Mutations in a minibinder against a Thermoproteota hydrogenase

The target is a hydrogenase from Thermoproteota, possibly a single domain of it.

Target sequence: MCLGIPAEVKEVKGNIAVVDFGDGVLREIDAGALEGFKPGDIVIVHAGVAIERLDEDRAREMMRVIEAFISDLERKADELERLFQVEEMVEKQ

Starting binder sequence: SARELMEYLREAIREFRGGDLELIRRVARELERYHREEIRNPLISSVFGQTIEGLKNYGEREENFERFVRILIKLIEINEAVKRAAQ

This is the structural model for those sequences.
């Protein structure tokens, strides 16, 4: 399981990266451990820190793994819902 | 109470914006408490715990935050139904 999520660098302010997590809202992230990053780069962000720069192929692979993980949990929750006959199923139709 | 927790979680979905670590940490703390104190069924406990970890690891992205928290709300509803049937 990977740690953190990819975010796109929109602006570089010294050791600070301004990133987009995918919703258009920009956040300032500590990127002091990274060198040579630039707008358009993808970085892994965990707990407010950019910990690694990713190439495009690695970023896509990481996003796919995260999507599969979330989808698997959604499926398991649905299975438990059916197993235990949660009372509001009819209203969801 | 579980009702209050679920309402708090629904409000968190409405308030969350990408990168809001403070909200993630507060939500995770409440969920960890519920997990520890209120969940006895091992199937529910396993999925609940993995989902909390997913929220902590990947929840900075707004879409992921919402998906994780909706899973957790559903699991709380399921767990409360299981608790009621056992009484």
């Amino acid at each position: 399981m990977c740690l953190g999520i990819p975010a796109e660098v929109k602006e570089v302010k010294g050791n600070i990266a301004v990133v987009d997590f995918g919703d258009g809202v920009l956040r300032e992230i500590d990127a002091g451990a990274l060198e040579g990053f630039k707008p358009g780069d993808i970085v892994i962000v965990h707990a407010g820190v950019a910990i690694e720069r990713l190439d495009e192929d690695r970023a896509r692979e990481m996003m796919r793994v995260i999507e599969a993980f979330i989808s698997d949990l959604e499926r398991k929750a649905d299975e438990l819902e059916r197993l235990f006959q949660v009372e509001e199923m009819v209203e969801k139709q | 109470s579980a009702r209050e927790l679920m309402e708090y979680l629904r409000e968190a979905i409405r308030e969350f914006r990408g990168g809001d670590l403070e909200l993630i940490r507060r939500v995770a703390r409440e969920l960890e408490r519920y997990h520890r104190e209120e969940i006895r069924n091992p199937l529910i406990s396993s999925v609940f715990g993995q989902t909390i970890e997913g929220l902590k690891n990947y929840g900075e992205r707004e879409e992921n935050f919402e998906r994780f928290v909706r899973i957790l709300i559903k699991l709380i509803e399921i767990n409360e139904a299981v608790k009621r049937a056992a009484q």

Every structure, gain, loss and neutral result described here is computed rather than measured.

The first trial makes p.Ile78Leu in the binder's fourth helix, and the predicted effect is neutral. Isoleucine rests against target Leu80, Glu81, Phe84 and Val86, and leucine keeps all but Val86. Binder Tyr58 also loses touch with target Gly4. Either aliphatic shape seems to suit this largely hydrophobic patch, and the starting design remains the parent sequence.

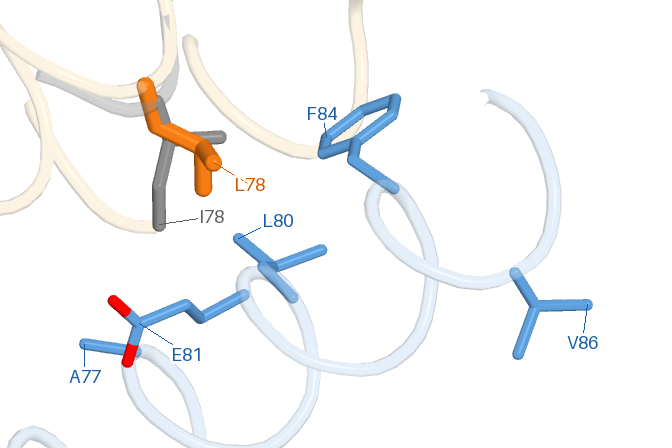
The p.Ile78Leu site, with the old side chain gray, the new one orange, and target residues including Leu80, Phe84 and Val86 blue. Dashes in these pictures mark polar contacts in a single prediction; the text follows the consensus of the predictions, so the two can differ.

With p.Leu43Lys, in the third helix, the modelled interaction is about the same. Lysine lies against target Leu80 just as leucine does, probably using the hydrocarbon part of its side chain. Leu43 stays in the binder.

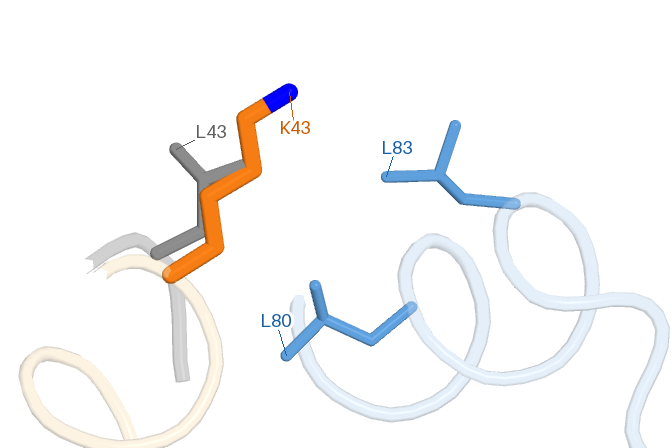
Mutation p.Leu43Lys beside target Leu80 and Leu83.

The mutation p.Arg61Lys, in the loop before the fourth helix, is computed to be favorable. Arginine contacts target Met63, whereas lysine meets target Phe21, which binder Glu60 no longer touches. Since the charge is conserved, the gain may reflect how the slimmer side chain lets the loop settle. This variant becomes the parent sequence.

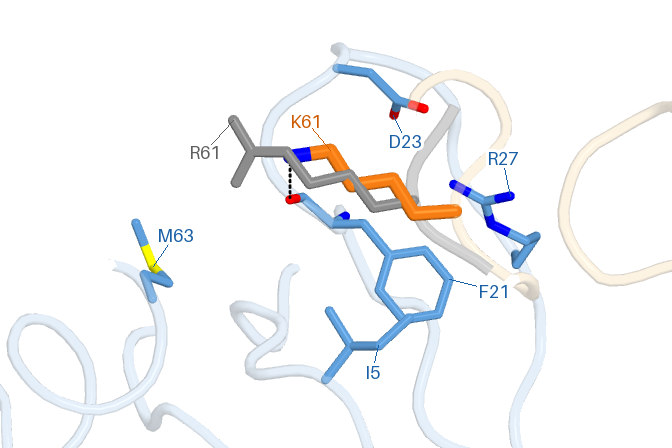
Mutation p.Arg61Lys among target Ile5, Phe21 and Met63.

In an earlier loop, p.Arg17Lys has a neutral predicted effect. Arginine has no stable partner on the target in this parent sequence, and lysine only grazes target Arg27. The swap preserves the charge, adds little contact and is not kept.

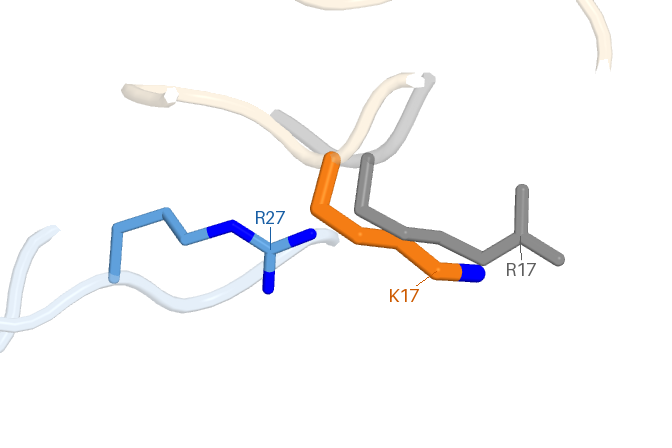
Mutation p.Arg17Lys near target Arg27.

Near the end of the fourth helix, p.Ala85Leu is computed to be neutral. Alanine makes no lasting contact, while leucine brushes target Glu87 and Glu91, acidic residues that offer little to a hydrophobic group. A salt bridge appears between binder Arg84 and target Glu88 without evident benefit, and the parent sequence stands.

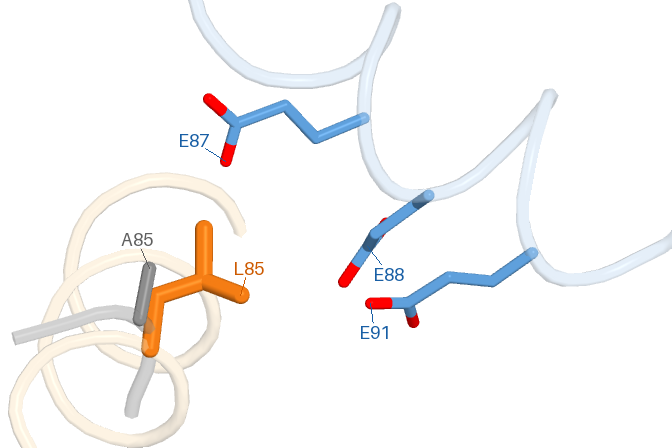
Mutation p.Ala85Leu with target Glu87, Glu88 and Glu91.

The modelled interaction hardly changes with p.Leu21Ser in the second helix. Both side chains touch target Ala47, so leucine's bulk appears dispensable. Binder Asn57 gains a backbone hydrogen bond with target Gly4, and binder Glu60 a contact with target His46, but the mutation is not carried forward.

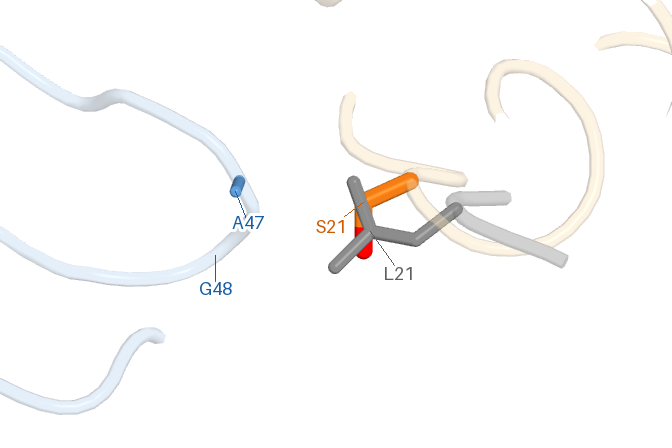
Mutation p.Leu21Ser next to target Ala47 and Gly48.

With p.Glu62Pro, at the start of the fourth helix, the modelled interaction gets stronger. Glutamate places a negative charge close to target Asp23. Proline removes that charge and sits against target Phe21 and Asp23. Relief of repulsion is a plausible cause, and proline's rigid ring is also well suited to a helix's first turn.

The neighboring contacts shift too: binder Glu60 takes over target Phe21 from binder Lys61 and gives up a hydrogen bond to the backbone of target Gly48. Binder Arg17 now reaches target Val25, and the backbone of binder Gly18 gains a hydrogen bond to target Asp23. Pro62 joins Lys61 in the parent sequence.

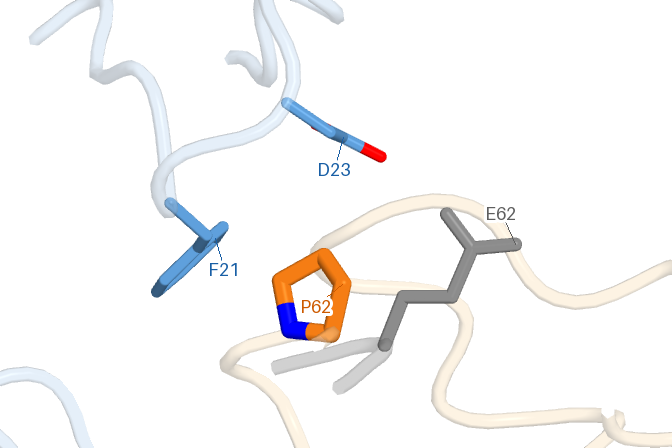
Mutation p.Glu62Pro beside target Phe21 and Asp23.

The loop mutation p.Glu60Asn has a strongly negative predicted effect and is discarded. Glutamate leans on target Phe21 and hydrogen-bonds to the backbone of target Ala47, while asparagine contacts target Ile5 and Pro6 instead. Binder Arg17, Gln50 and Tyr58 also lose target Val25, Leu73 and Gly4, respectively. The shorter, uncharged side chain may be unable to anchor the loop in the same place.

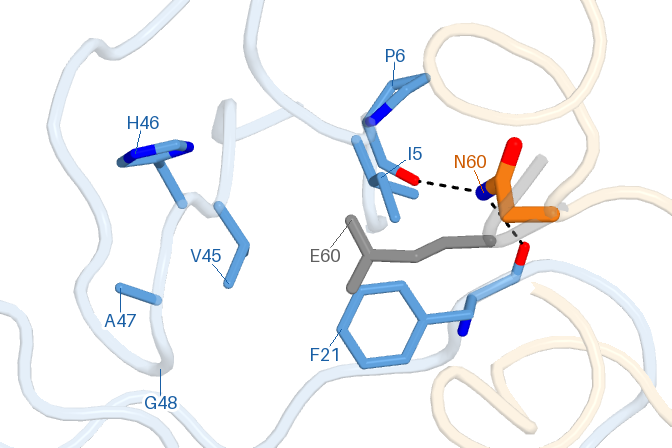
Mutation p.Glu60Asn among target Ile5, Pro6, Phe21 and Ala47.

In the third helix, p.Val47Asn is computed to make little difference. Valine sits against target Lys76 and Leu80, whereas the polar asparagine only skims these and target Leu73 and Ala77. Close hydrophobic contact seems unnecessary here, and the parent sequence is unchanged.

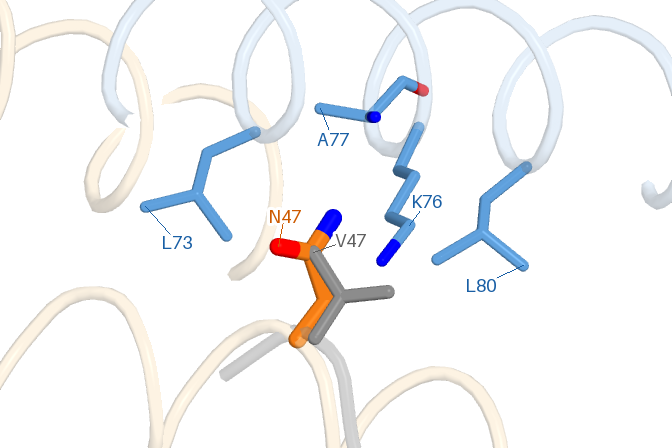
Mutation p.Val47Asn with target Leu73, Lys76, Ala77 and Leu80.

For p.Arg67Lys, in the fourth helix, the predicted effect is neutral. Arginine forms salt bridges with target Glu67 and Glu74, hydrogen-bonds to target Ser71 and lies along target Ile70. Lysine retains only the Ile70 contact, while binder Thr51 and Phe68 replace binder Gln50 against target Leu73. The polar links thus appear replaceable, perhaps because lysine still brings positive charge to an acidic surface. Arginine is retained.

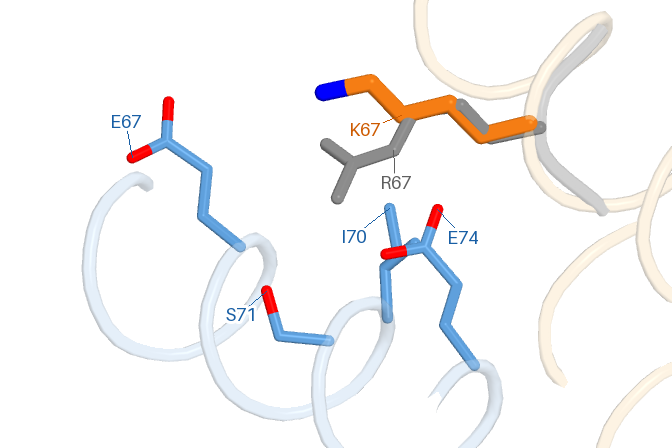
Mutation p.Arg67Lys facing target Glu67, Ile70, Ser71 and Glu74.

The trial of p.Leu43Thr leaves the modelled interaction much as it is, and the mutation is not adopted. Threonine touches target Leu80, as leucine and lysine do, suggesting that this binder position tolerates a range of sizes and polarities.

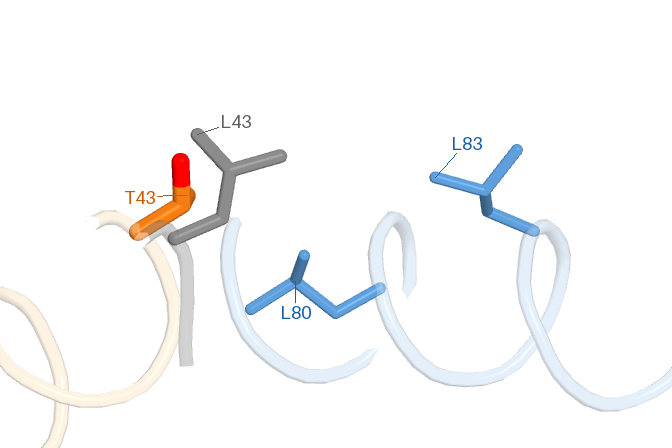
Mutation p.Leu43Thr beside target Leu80 and Leu83.

On the fourth helix, p.Glu77Phe is computed to be neutral. Neither glutamate nor phenylalanine engages the target consistently, so the added aromatic surface apparently goes unused. The binder keeps Glu77.

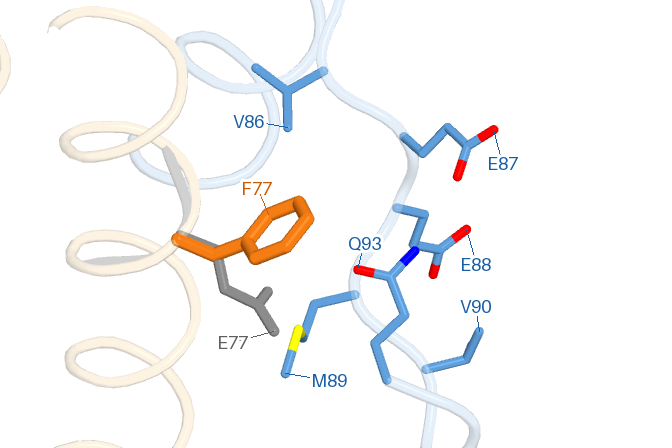
Mutation p.Glu77Phe with target Val86 through Val90 and Gln93.

With p.Lys74Gln, in the same helix, the modelled interaction gets much weaker. Lysine rests on target Ala77 and Glu81 and forms salt bridges with target Asp78 and Glu81. The variant cannot be placed reliably on the target, so its contacts are unknown, but losing the positive charge beside these carboxylates is a likely cause. Lysine stays.

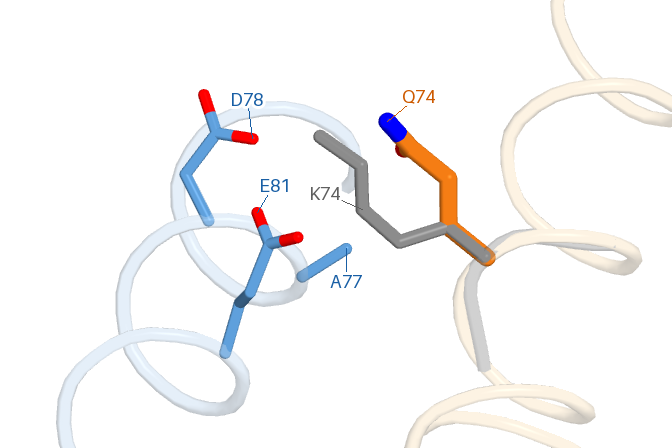
The p.Lys74Gln variant laid onto the parent sequence's pose, with target Ala77, Asp78 and Glu81.

The predicted effect of the loop mutation p.Arg17Glu is negative, and it is dropped. Arginine's contact with target Val25 gives way to a backbone hydrogen bond with target Arg27. Binder Gly18 loses its bond to target Asp23, and binder Lys61 replaces binder Glu60 and Pro62 against target Phe21. Given that lysine is tolerated in an earlier parent sequence, a negative charge in the vicinity of target Asp23 may be what unsettles these loops.

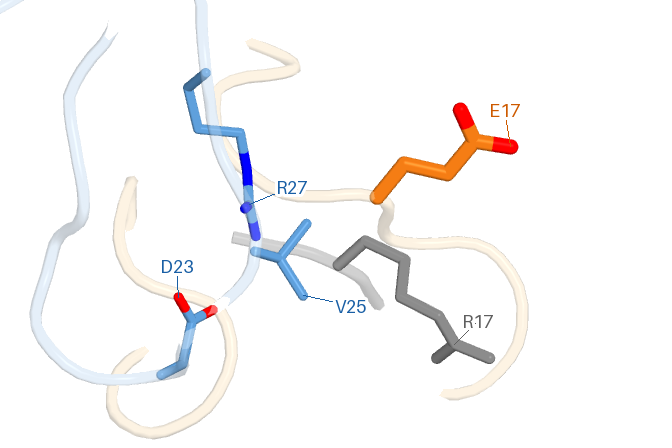
Mutation p.Arg17Glu near target Asp23, Val25 and Arg27.

Back in the fourth helix, p.Arg67Tyr is computed to be highly unfavorable and is not kept. No dependable bound structure emerges for comparison with arginine's salt bridges to target Glu67 and Glu74. Lysine is tolerated without those bridges, so the likelier problem is the loss of positive charge, the bulk of a rigid ring, or both.

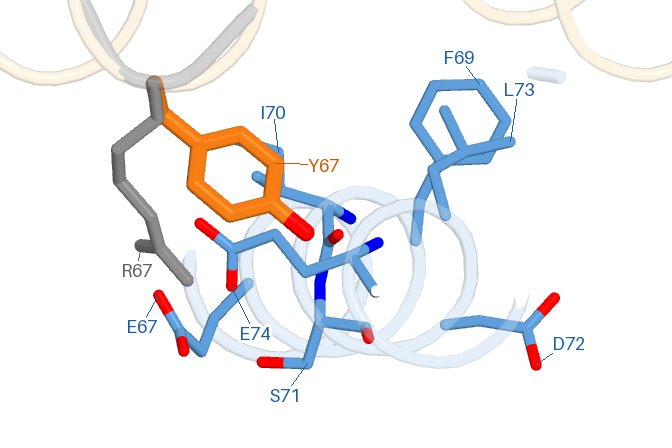
The p.Arg67Tyr variant laid onto the parent sequence's pose, with target residues including Glu67, Ile70 and Glu74.

Further along that helix, p.Arg84Ala has no appreciable predicted effect. Neither residue holds a steady contact with the target, which fits the indifference to size and charge. The parent sequence stands.

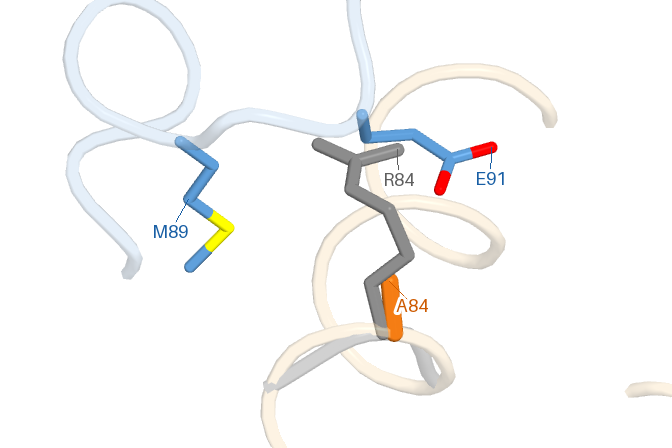
Mutation p.Arg84Ala with target Met89 and Glu91.

The loop mutation p.Gly18Glu makes the modelled interaction far weaker and is rejected. Glycine's backbone hydrogen-bonds to target Asp23 and Arg27, whereas glutamate merely lies against Arg27. Binder Arg17 loses target Val25, and binder Glu60 and Pro62 lose target Phe21. Glycine may allow a close approach or backbone shape that a larger, acidic residue cannot.

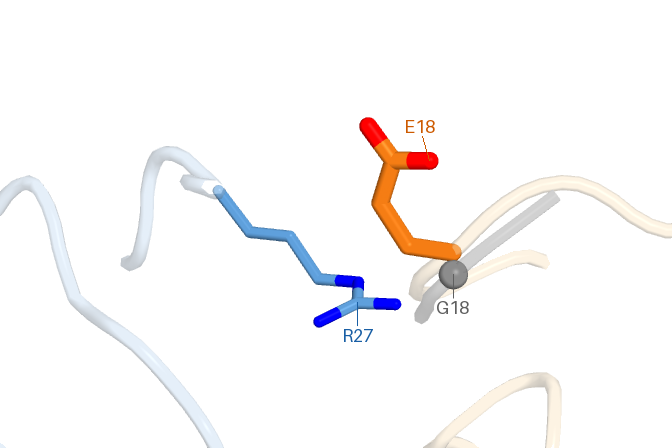
Mutation p.Gly18Glu beside target Arg27, with the old binder laid onto the new pose.

The best design carries p.Arg61Lys and p.Glu62Pro. Its modelled interaction is far stronger than that of the starting design, and its interface is predicted with confidence.

Final binder sequence: SARELMEYLREAIREFRGGDLELIRRVARELERYHREEIRNPLISSVFGQTIEGLKNYGEKPENFERFVRILIKLIEINEAVKRAAQ

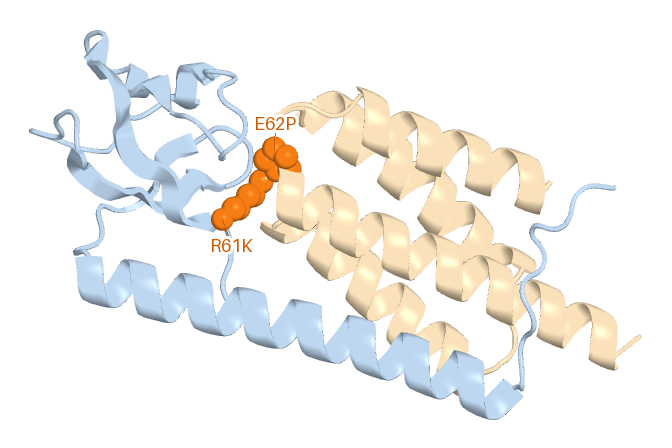
The whole final complex, with the target pale blue, the binder pale orange, and binder Lys61 and Pro62 as orange spheres.

The predictions favor a binder that meets the target's helix with both hydrophobic surface and positive charge. Binder Phe68, Ile71, Leu75, Ile78 and Val82 cover the face running from target Phe69 to Phe84, although only position 78 is tested, and it also accepts leucine. Binder Tyr58, likewise untested, contacts the target's N-terminus. Opposite the helix's acidic residues, the predictions prefer lysine to glutamine at binder position 74, and arginine or lysine to tyrosine at 67.

Around target Phe21, Asp23 and Ala47, they favor binder Gly18 for its backbone hydrogen bonds, Glu60 rather than the shorter asparagine, lysine at 61 and proline at 62. Glutamate is best avoided at binder positions 17, 18 and 62. Binder positions 21, 43 and 47 tolerate the polar replacements tried, while larger hydrophobic residues at 77 and 85, or alanine at 84, bring no predicted gain.